# Fitting an antibody Fv to putative nuclease p44

The surface that this antibody covers on putative nuclease p44 centres on a helix bearing both arginines and hydrophobic side chains, and extends across the turn, strand and short helical stretch that follow. Every structure and binding outcome described here comes from computation rather than experiment.

Target sequence: MRLIREDSIEKHLVSEVRKIGGIAYKFVSPGRRGVPDRLVALPNGKIIFVECKAPGEKPTPYQLREHARLFALGHQVIVLDSQDLSSILPAVN

Starting design: VH: EVQLVQSGAEVKKPGSSVKVSCKASGGTLDGYYISWVRQAPGQGLEWMGGISPIFGITNYAQKFQGRVTITADESTSTAYMELSSLRSEDTAVYYCARVDFHTELFDSWGQGTLVTVSS VL: NFMLTQPHSVSESPGKTVTISCTRSSGSVRSYFVYWYQQRPGSAPTTVIYRNHHRISGVPDRFSGSIDSSSNSASLTISGLKTEDEADYYCQSFGNSAPITVFGGGTKLTVL

A model of the two together, with the target as the first chain:
Amino acid sequence: MRLIREDSIEKHLVSEVRKIGGIAYKFVSPGRRGVPDRLVALPNGKIIFVECKAPGEKPTPYQLREHARLFALGHQVIVLDSQDLSSILPAVN
Amino acid sequence: EVQLVQSGAEVKKPGSSVKVSCKASGGTLDGYYISWVRQAPGQGLEWMGGISPIFGITNYAQKFQGRVTITADESTSTAYMELSSLRSEDTAVYYCARVDFHTELFDSWGQGTLVTVSS
Amino acid sequence: NFMLTQPHSVSESPGKTVTISCTRSSGSVRSYFVYWYQQRPGSAPTTVIYRNHHRISGVPDRFSGSIDSSSNSASLTISGLKTEDEADYYCQSFGNSAPITVFGGGTKLTVL
């Protein structure tokens, strides 16, 4: 089984989001640790925050804190640790 | 495995208030959202609201806005739900549940607290 | 501001397959994940399926979830029915402003 790296998962996310008319912006907040890797903007105003990880890796404590804030403010925050995007793109029929 | 342990059953008169507690045992409330869901006898599940304990950010179902107050004490890993102006139709089992931020699923449920509102 | 509609009850024989539907009244099932919970009498609900089709660890492969954009619905399918599957099943989803949450009305599964 080949080791799948975080950067290949992130590159796959960027590519697949573009195919459905969205953009996966690199998300940074200078001076604040733990924001998700990508802000995924989809058609019709849908926004999803995505944290990319190598398979089986978990968010750091800093990341968990920021994810909790975003969720409580009404935003979807997803950890993507595989190239299976069904958890982000539930219906590409 | 984390357990959510709720306070005991209560019998209340119409017009009074009830406060139900929900304590995390074997873990913490960190990294989770705590939701409150009720179930009247023979009825389905009804979401009431919830809280992010770390930040104290709350959300309420419109039906309960103004009657429900949800709080948390991070230091004791305990969440609270208070429902005021009780009526007989508020008779239900009240559950707390942890919501995982990333899967958005209710991944651990308390045992439930029966609140009976009768005169 | 939306509803999830489930059949009140379904029944089927052991070894057969049953499907429980969950129709979303507004907002697309393509945009908002559907979750499935099992509840036995006297117990709190437990999660079976999350994010449309992912099984919780320990849930048998005979449980599966799907969505259908044309009918704006989700389905829980249980194949190889066992008497232990007899329970109430709820779908659940979020509105545009998570964590606002809605549960379906519930479906009583009887295994005859």
């Amino acid at each position: 089984m080949r080791l799948i790296r975080e950067d290949s998962i992130e590159k796959h996310l960027v590519s697949e989001v573009r195919k459905i008319g969205g953009i996966a912006y690199k998300f940074v907040s200078p001076g604040r640790r733990g924001v998700p890797d990508r802000l995924v903007a989809l058609p019709n105003g849908k926004i999803i925050f995505v944290e990319c990880k190598a398979p089986g890796e978990k968010p750091t404590p800093y990341q968990l804190r920021e994810h909790a804030r975003l969720f409580a403010l009404g935003h979807q925050v997803i950890v993507l640790d595989s190239q299976d995007l069904s958890s982000i793109l539930p219906a590409v029929n | 495995e984390v357990q959510l342990v709720q306070s005991g059953a209560e019998v209340k008169k119409p017009g009074s208030s009830v406060k139900v507690s929900c304590k995390a045992s074997g873990g913490t409330l960190d990294g989770y959202y705590i939701s409150w869901v009720r179930q009247a006898p023979g009825q389905g599940l009804e979401w009431m609201g919830g809280i992010s304990p770390i930040f104290g950010i709350t959300n309420y179902a419109q039906k309960f806005q103004g009657r429900v107050t949800i709080t948390a004490d991070e230091s004791t890993s305990t969440a609270y739900m208070e429902l005021s102006s009780l009526r007989s139709e508020d008779t239900a089992v009240y559950y707390c549940a942890r919501v995982d931020f990333h899967t958005e699923l209710f991944d651990s449920w308390g045992q439930g607290t029966l609140v009976t509102v009768s005169s | 501001n939306f509803m999830l509609t489930q059949p009140h009850s379904v029944s089927e024989s052991p070894g057969k397959t049953v499907t429980i539907s969950c129709t979303r009244s507004s907002g697309s099932v393509r945009s908002y994940f559907v979750y499935w919970y099992q509840q036995r009498p006297g117990s709190a609900p437990t999660t079976v399926i999350y994010r449309n089709h992912h099984r919780i660890s320990g849930v048998p492969d005979r449980f599966s979830g799907s969505i259908d954009s044309s009918s704006n619905s989700a389905s829980l399918t249980i194949s190889g029915l066992k008497t232990e599957d007899e329970a109430d099943y709820y779908c659940q989803s979020f509105g545009n402003s998570a964590p606002i949450t809605v549960f379906g009305g519930g479906t009583k599964l009887t295994v005859l």

The prefixes H: and L: mark the antibody's heavy and light chains, and unprefixed residues belong to the target. Numbering is sequential along each chain rather than by an antibody scheme. Each step modifies the running best, initially the starting design, and swaps are kept only when they improve on it.

## Step 1: H:F101I and H:H102M

In CDR-H3, H:Phe101 rests on Ala68 and Phe71, while H:His102 hydrogen-bonds to His67 and touches Val77 and Val79. As far as predicted binding goes, the pair is neutral and is not kept.

H:Ile101 adds His67, while H:Met102 gives up the hydrogen bond and lies against Lys58, Pro59 and Val79. Gains and losses may cancel.

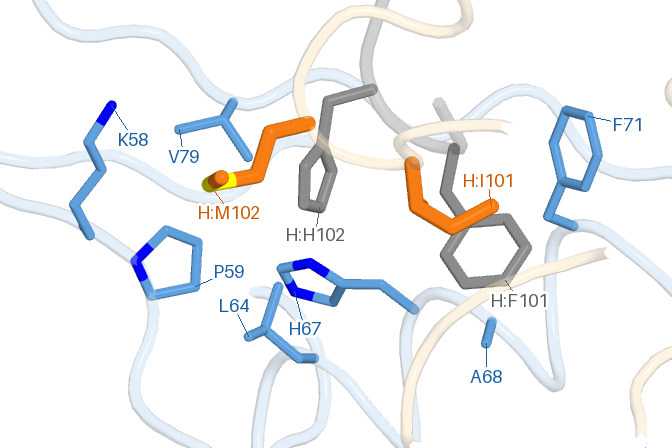
H:F101I and H:H102M, with old side chains gray, new ones orange, and target residues such as His67, Phe71 and Val79 blue. The close-ups each come from a single predicted structure, whose polar contacts are dashed; the text counts only contacts that most of the models share.

## Step 2: H:S52A and L:Y32R

H:Ser52 in CDR-H2 grazes Ala68 and Ala72, and L:Tyr32 in CDR-L1 just reaches Lys46. The model suggests that these swaps leave affinity about where it was.

L:Arg32 meets Gln76, but H:Ala52 remains marginal. Probably neither position contributes much here.

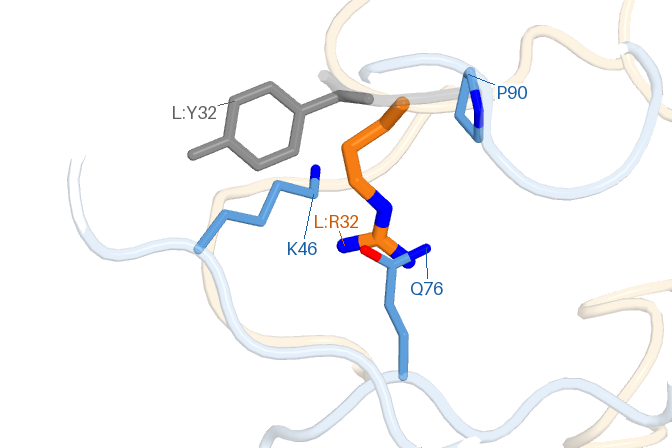
L:Y32R with Lys46, Gln76 and Pro90.

## Step 3: H:E104S and L:A98M

H:Glu104 in CDR-H3 lies against Gln76, and L:Ala98 in CDR-L3 shares a backbone hydrogen bond with Gly74. Should both swaps be made, recognition is predicted to continue essentially unaltered.

L:Met98 keeps that bond and spreads over Phe71, Gly74, His75 and Gln76. H:Ser104 loses Gln76, which may offset the added packing.

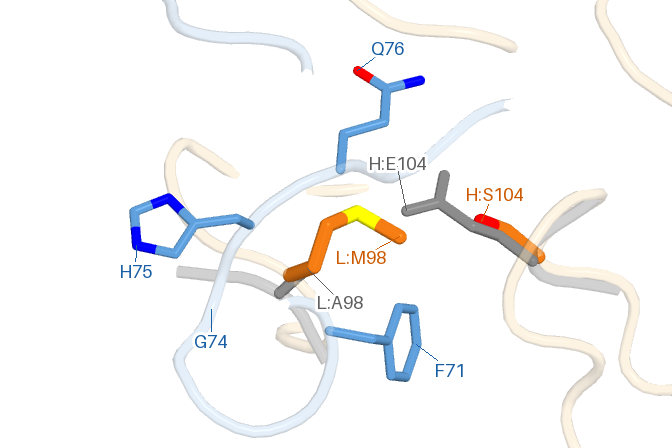
L:A98M and H:E104S near Phe71, Gly74, His75 and Gln76.

## Step 4: H:F55D and L:N96L

The ring of H:Phe55 in CDR-H2 covers Arg65, Ala68 and Arg69, while L:Asn96 in CDR-L3 brushes Gly74. Against the running best, the computed outcome is a wash.

H:Asp55 forms a salt bridge with Arg69, plausibly compensating for the missing ring. L:Leu96 finds no lasting contact.

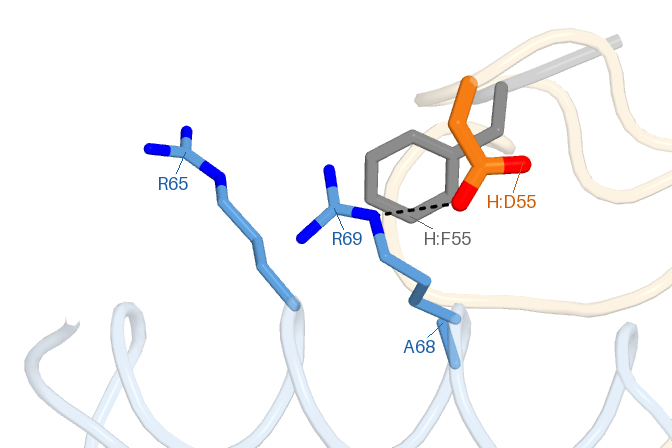
H:F55D beside Arg65, Ala68 and Arg69.

## Step 5: H:F101S and H:H102F

These swaps replace the ring on Ala68 and Phe71 and the histidine bonded to His67. Given both, the model would expect much the same binding.

H:Ser101 hydrogen-bonds to the Ala68 backbone, and H:Phe102 contacts Pro59, Gln63, His67 and Val79. Aromatic and polar roles trade places, perhaps evenly.

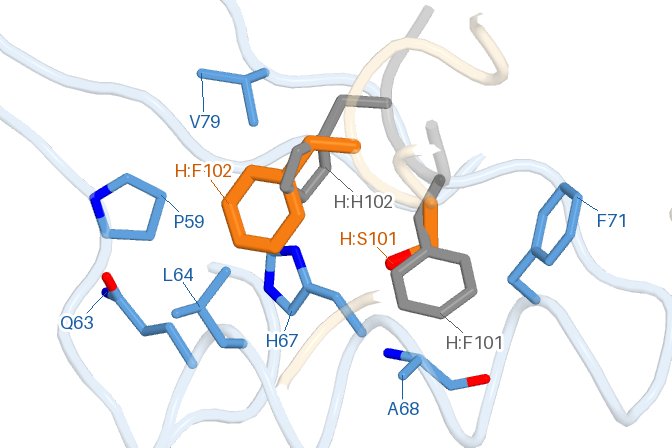
H:F101S and H:H102F among Pro59, His67, Ala68 and Phe71.

## Step 6: H:F55Q

The ring over Arg65, Ala68 and Arg69 becomes a flexible amide. For modelled binding, the swap is neutral, so the starting design remains the running best.

H:Gln55 hydrogen-bonds to Arg69 and the Arg65 backbone. As with aspartate, polar bonds seem to stand in for hydrophobic contact.

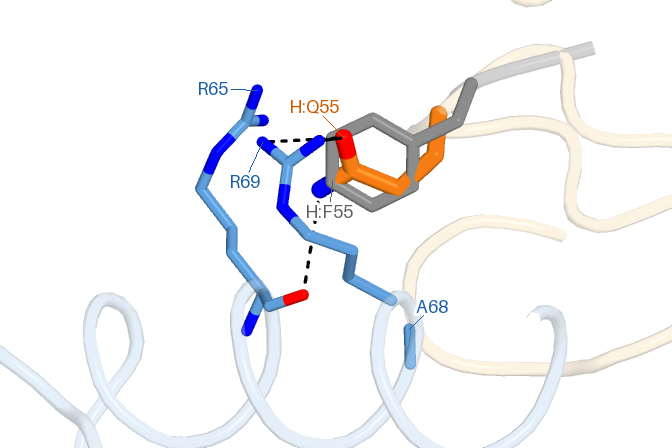
H:F55Q beside Arg65, Ala68 and Arg69.

## Step 7: H:G31L and L:A98V

H:Gly31 in CDR-H1 has no consistent contact, and L:Ala98 offers only its backbone bond to Gly74. The model suggests that these swaps leave affinity far higher than before, and both join the running best.

H:Leu31 reaches Ala68, and L:Val98 settles against Phe71, Gly74 and His75. Elsewhere, H:Phe101 gains Leu64 and L:Arg51 gains Ile78. The larger side chains probably bury more nonpolar surface, though neither can be credited alone.

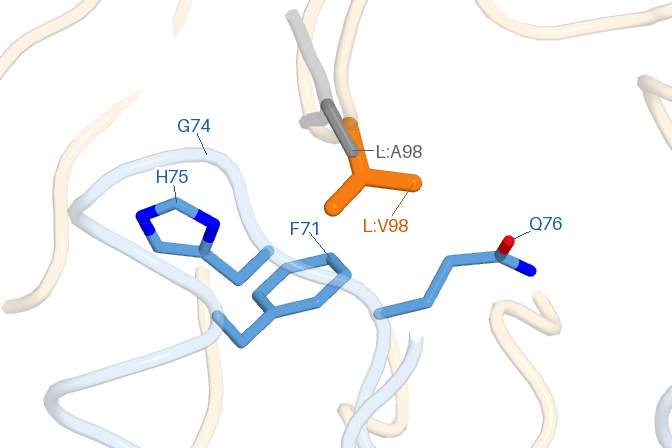
L:A98V with Phe71, Gly74, His75 and Gln76.

## Step 8: H:Y33D and L:V98A

H:Tyr33 in CDR-H1 touches Phe71 and Ala72, while L:Val98 touches Phe71, Gly74 and His75. Should both be replaced, recognition is predicted to deteriorate sharply, so the pair is discarded.

The variant cannot be placed reliably on the target, leaving its contacts unknown. Removing packing around Phe71 while bringing a charge near it is a plausible cause.

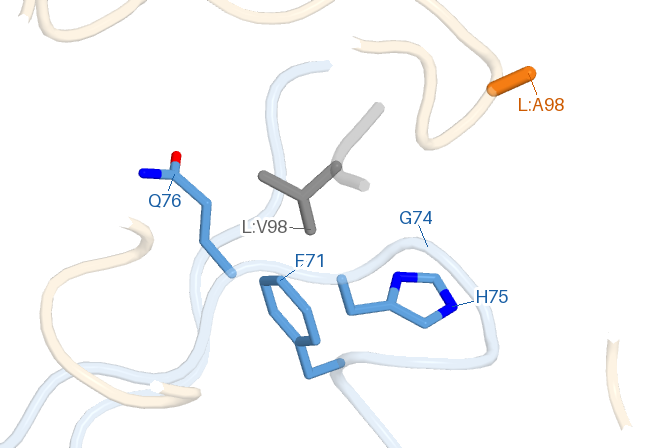
L:V98A, overlaid on the earlier design's pose, near Phe71, Gly74 and His75.

## Step 9: L:S97L

L:Ser97 in CDR-L3 sits against Gly74. Compared with the running best, the predicted outcome is a wash, and serine stays.

Despite some added contacts from its neighbours, leucine also reaches only Gly74, so its extra bulk apparently goes unused.

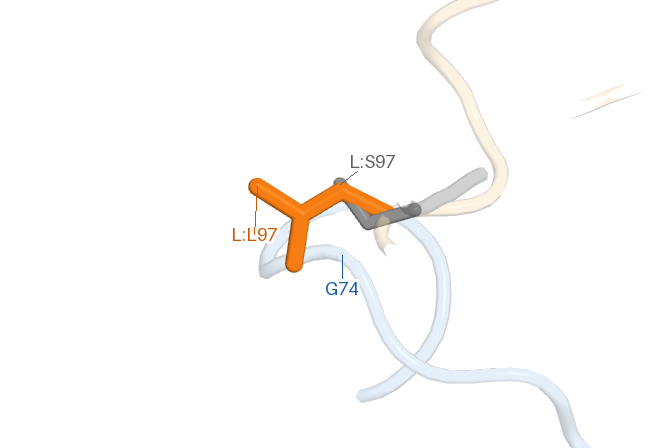
L:S97L next to Gly74.

## Step 10: H:F55S

H:Phe55 still spans Arg65, Ala68 and Arg69. Given serine instead, the model would expect diminished binding, and the swap is dropped.

H:Ser55 retains only Arg69, and contacts elsewhere with Leu64, Phe71 and Ile78 disappear. Unlike aspartate or glutamine, serine makes no compensating polar bond, which may explain the difference.

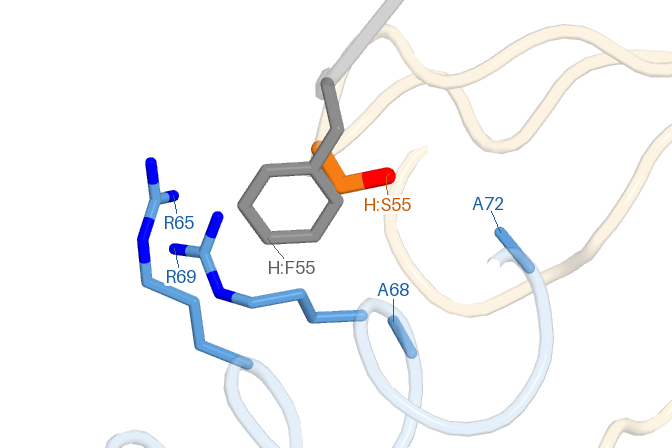
H:F55S with Arg65, Ala68, Arg69 and Ala72.

## Step 11: H:F55K and L:R51Y

H:Phe55 lies across the two arginines and Ala68. L:Arg51 in CDR-L2 contacts Ile78 and hydrogen-bonds to the Ser87 backbone. As far as computed binding goes, the pair is highly detrimental and is rejected.

H:Lys55 puts positive charge beside Arg69, while L:Tyr51 touches Ser87 but loses Ile78 and the hydrogen bond. Repulsion, lost contacts or both could be responsible.

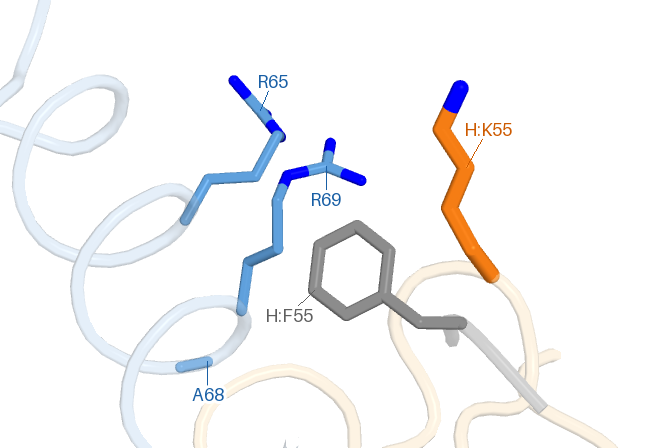
H:F55K beside Arg65, Ala68 and Arg69.

## Step 12: L:H53N

L:His53 in CDR-L2 only skims Ser86. The model suggests that the swap leaves affinity roughly unchanged, so histidine remains.

Asparagine makes no persistent contact, and there is probably little to lose at this edge.

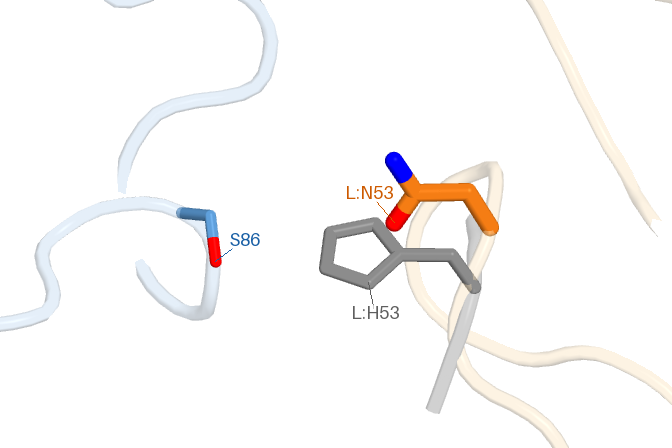
L:H53N near Ser86.

## Step 13: H:F101I

In the running best, H:Phe101 contacts Leu64, His67, Ala68 and Phe71. Should isoleucine replace it, recognition is expected to improve, and the swap is carried forward.

H:Ile101 keeps all but Leu64, and L:Arg51 loses Ile78, so the contacts do not explain the gain. In step 1, the partner swap or the different background may have hidden this benefit.

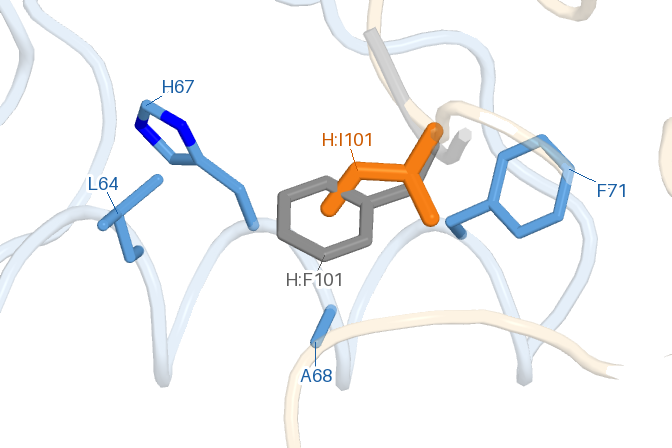
H:F101I with Leu64, His67, Ala68 and Phe71.

## Step 14: H:L31H and H:I101A

H:Leu31 now rests on Leu64, and H:Ile101 on His67, Ala68 and Phe71. Relative to the running best, the predicted outcome is a loss, and neither swap is kept.

H:His31 still meets Leu64, but H:Ala101 reaches only Phe71, and some light-chain contacts with Ser86 and Ser87 vanish. Alanine may shed packing without the hydrogen bond that serine supplies in step 5, although the more polar histidine could also contribute.

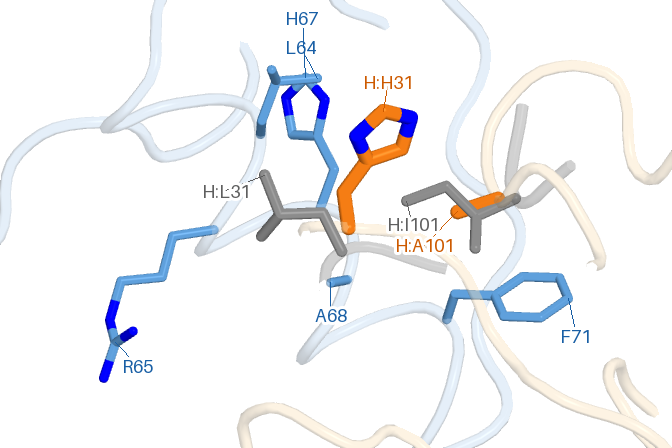
H:L31H and H:I101A among Leu64, His67, Ala68 and Phe71.

## Step 15: H:F55L and L:P99T

H:Phe55 covers Arg65, Ala68 and Arg69, and L:Pro99 in CDR-L3 touches Phe71. Given these swaps, the model would expect improved binding, and both enter the running best.

H:Leu55 shifts to Arg69, Ala72 and Leu73, while H:Ile54 takes up Ala68 and Arg69 and H:Ser52 gains Ala72. L:Thr99 stays on Phe71. A closer fit along the helix may outweigh a lost hydrogen bond from H:Asn59 to Ala72, but the effects of the two swaps cannot be separated.

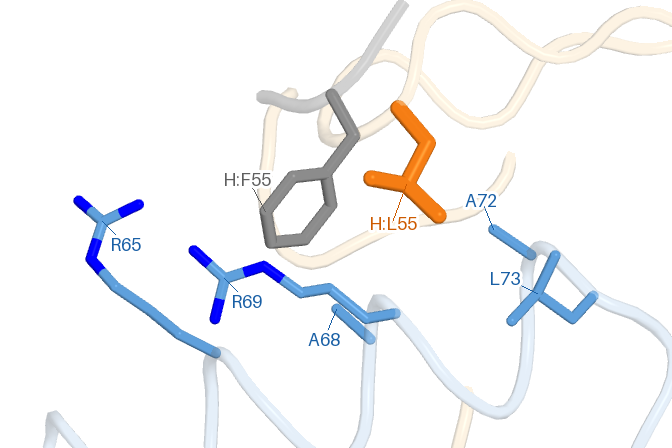
H:F55L with Arg65, Arg69, Ala72 and Leu73.

## Step 16: H:I54W and H:H102I

H:Ile54 in CDR-H2 lies along Arg65, Ala68 and Arg69. H:His102 hydrogen-bonds to His67 and touches Val77 and Val79. For predicted binding, the pair is strongly detrimental and is set aside.

H:Trp54 keeps the same partners, but H:Leu55 loses Ala72 and Leu73, suggesting crowding. H:Ile102 forfeits Val77 and the hydrogen bond. That bond is also lost in the neutral steps 1 and 5, so its absence alone may not account for the drop.

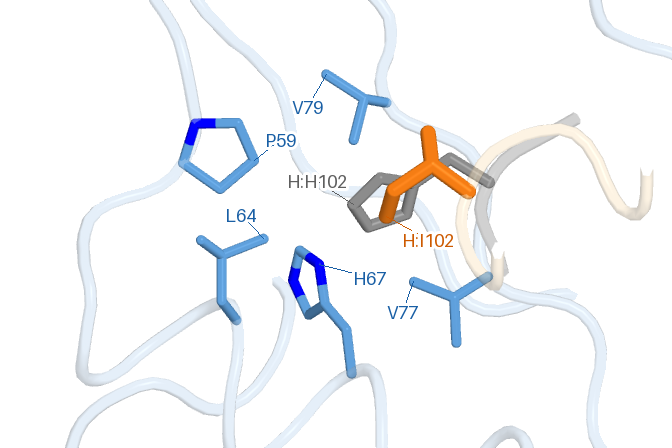
H:H102I near His67, Val77 and Val79.

## What this target wants from a binder

The best design overall comes from step 15. It carries H:G31L, H:F55L, H:F101I, L:A98V and L:P99T, and is predicted, with a confidently modelled interface, to bind far better than the start.

Final design: VH: EVQLVQSGAEVKKPGSSVKVSCKASGGTLDLYYISWVRQAPGQGLEWMGGISPILGITNYAQKFQGRVTITADESTSTAYMELSSLRSEDTAVYYCARVDIHTELFDSWGQGTLVTVSS VL: NFMLTQPHSVSESPGKTVTISCTRSSGSVRSYFVYWYQQRPGSAPTTVIYRNHHRISGVPDRFSGSIDSSSNSASLTISGLKTEDEADYYCQSFGNSVTITVFGGGTKLTVL

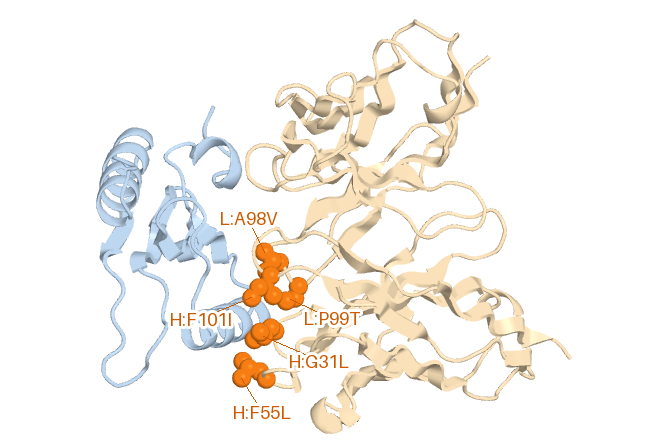
The whole final complex, with the target pale blue, the binder pale orange and side chains that differ from the start as orange spheres.

The predictions favor hydrophobic cover along the helix from Leu64 to Leu73. Phe71 is the hub, surrounded by H:Tyr33, H:Ile101, L:Val98 and L:Thr99. Medium-sized aliphatic side chains appear to suit H:31, H:54, H:55, H:101 and L:98, although only isoleucine at H:101 shows a benefit in isolation.

Polar contacts ring this centre. H:Asp30 pairs with Arg65, H:His102 with His67, H:Glu104 with Gln76, and L:Arg51 with the Ser87 backbone. Polar residues seem tolerated at H:55 when they bond to Arg69.

The predictions disfavor serine at H:55. On the weaker evidence of paired swaps, they also argue against positive charge beside Arg69, replacing L:Arg51 with tyrosine, a bulky ring at H:54, and trimming the side chains around Phe71 without a compensating bond.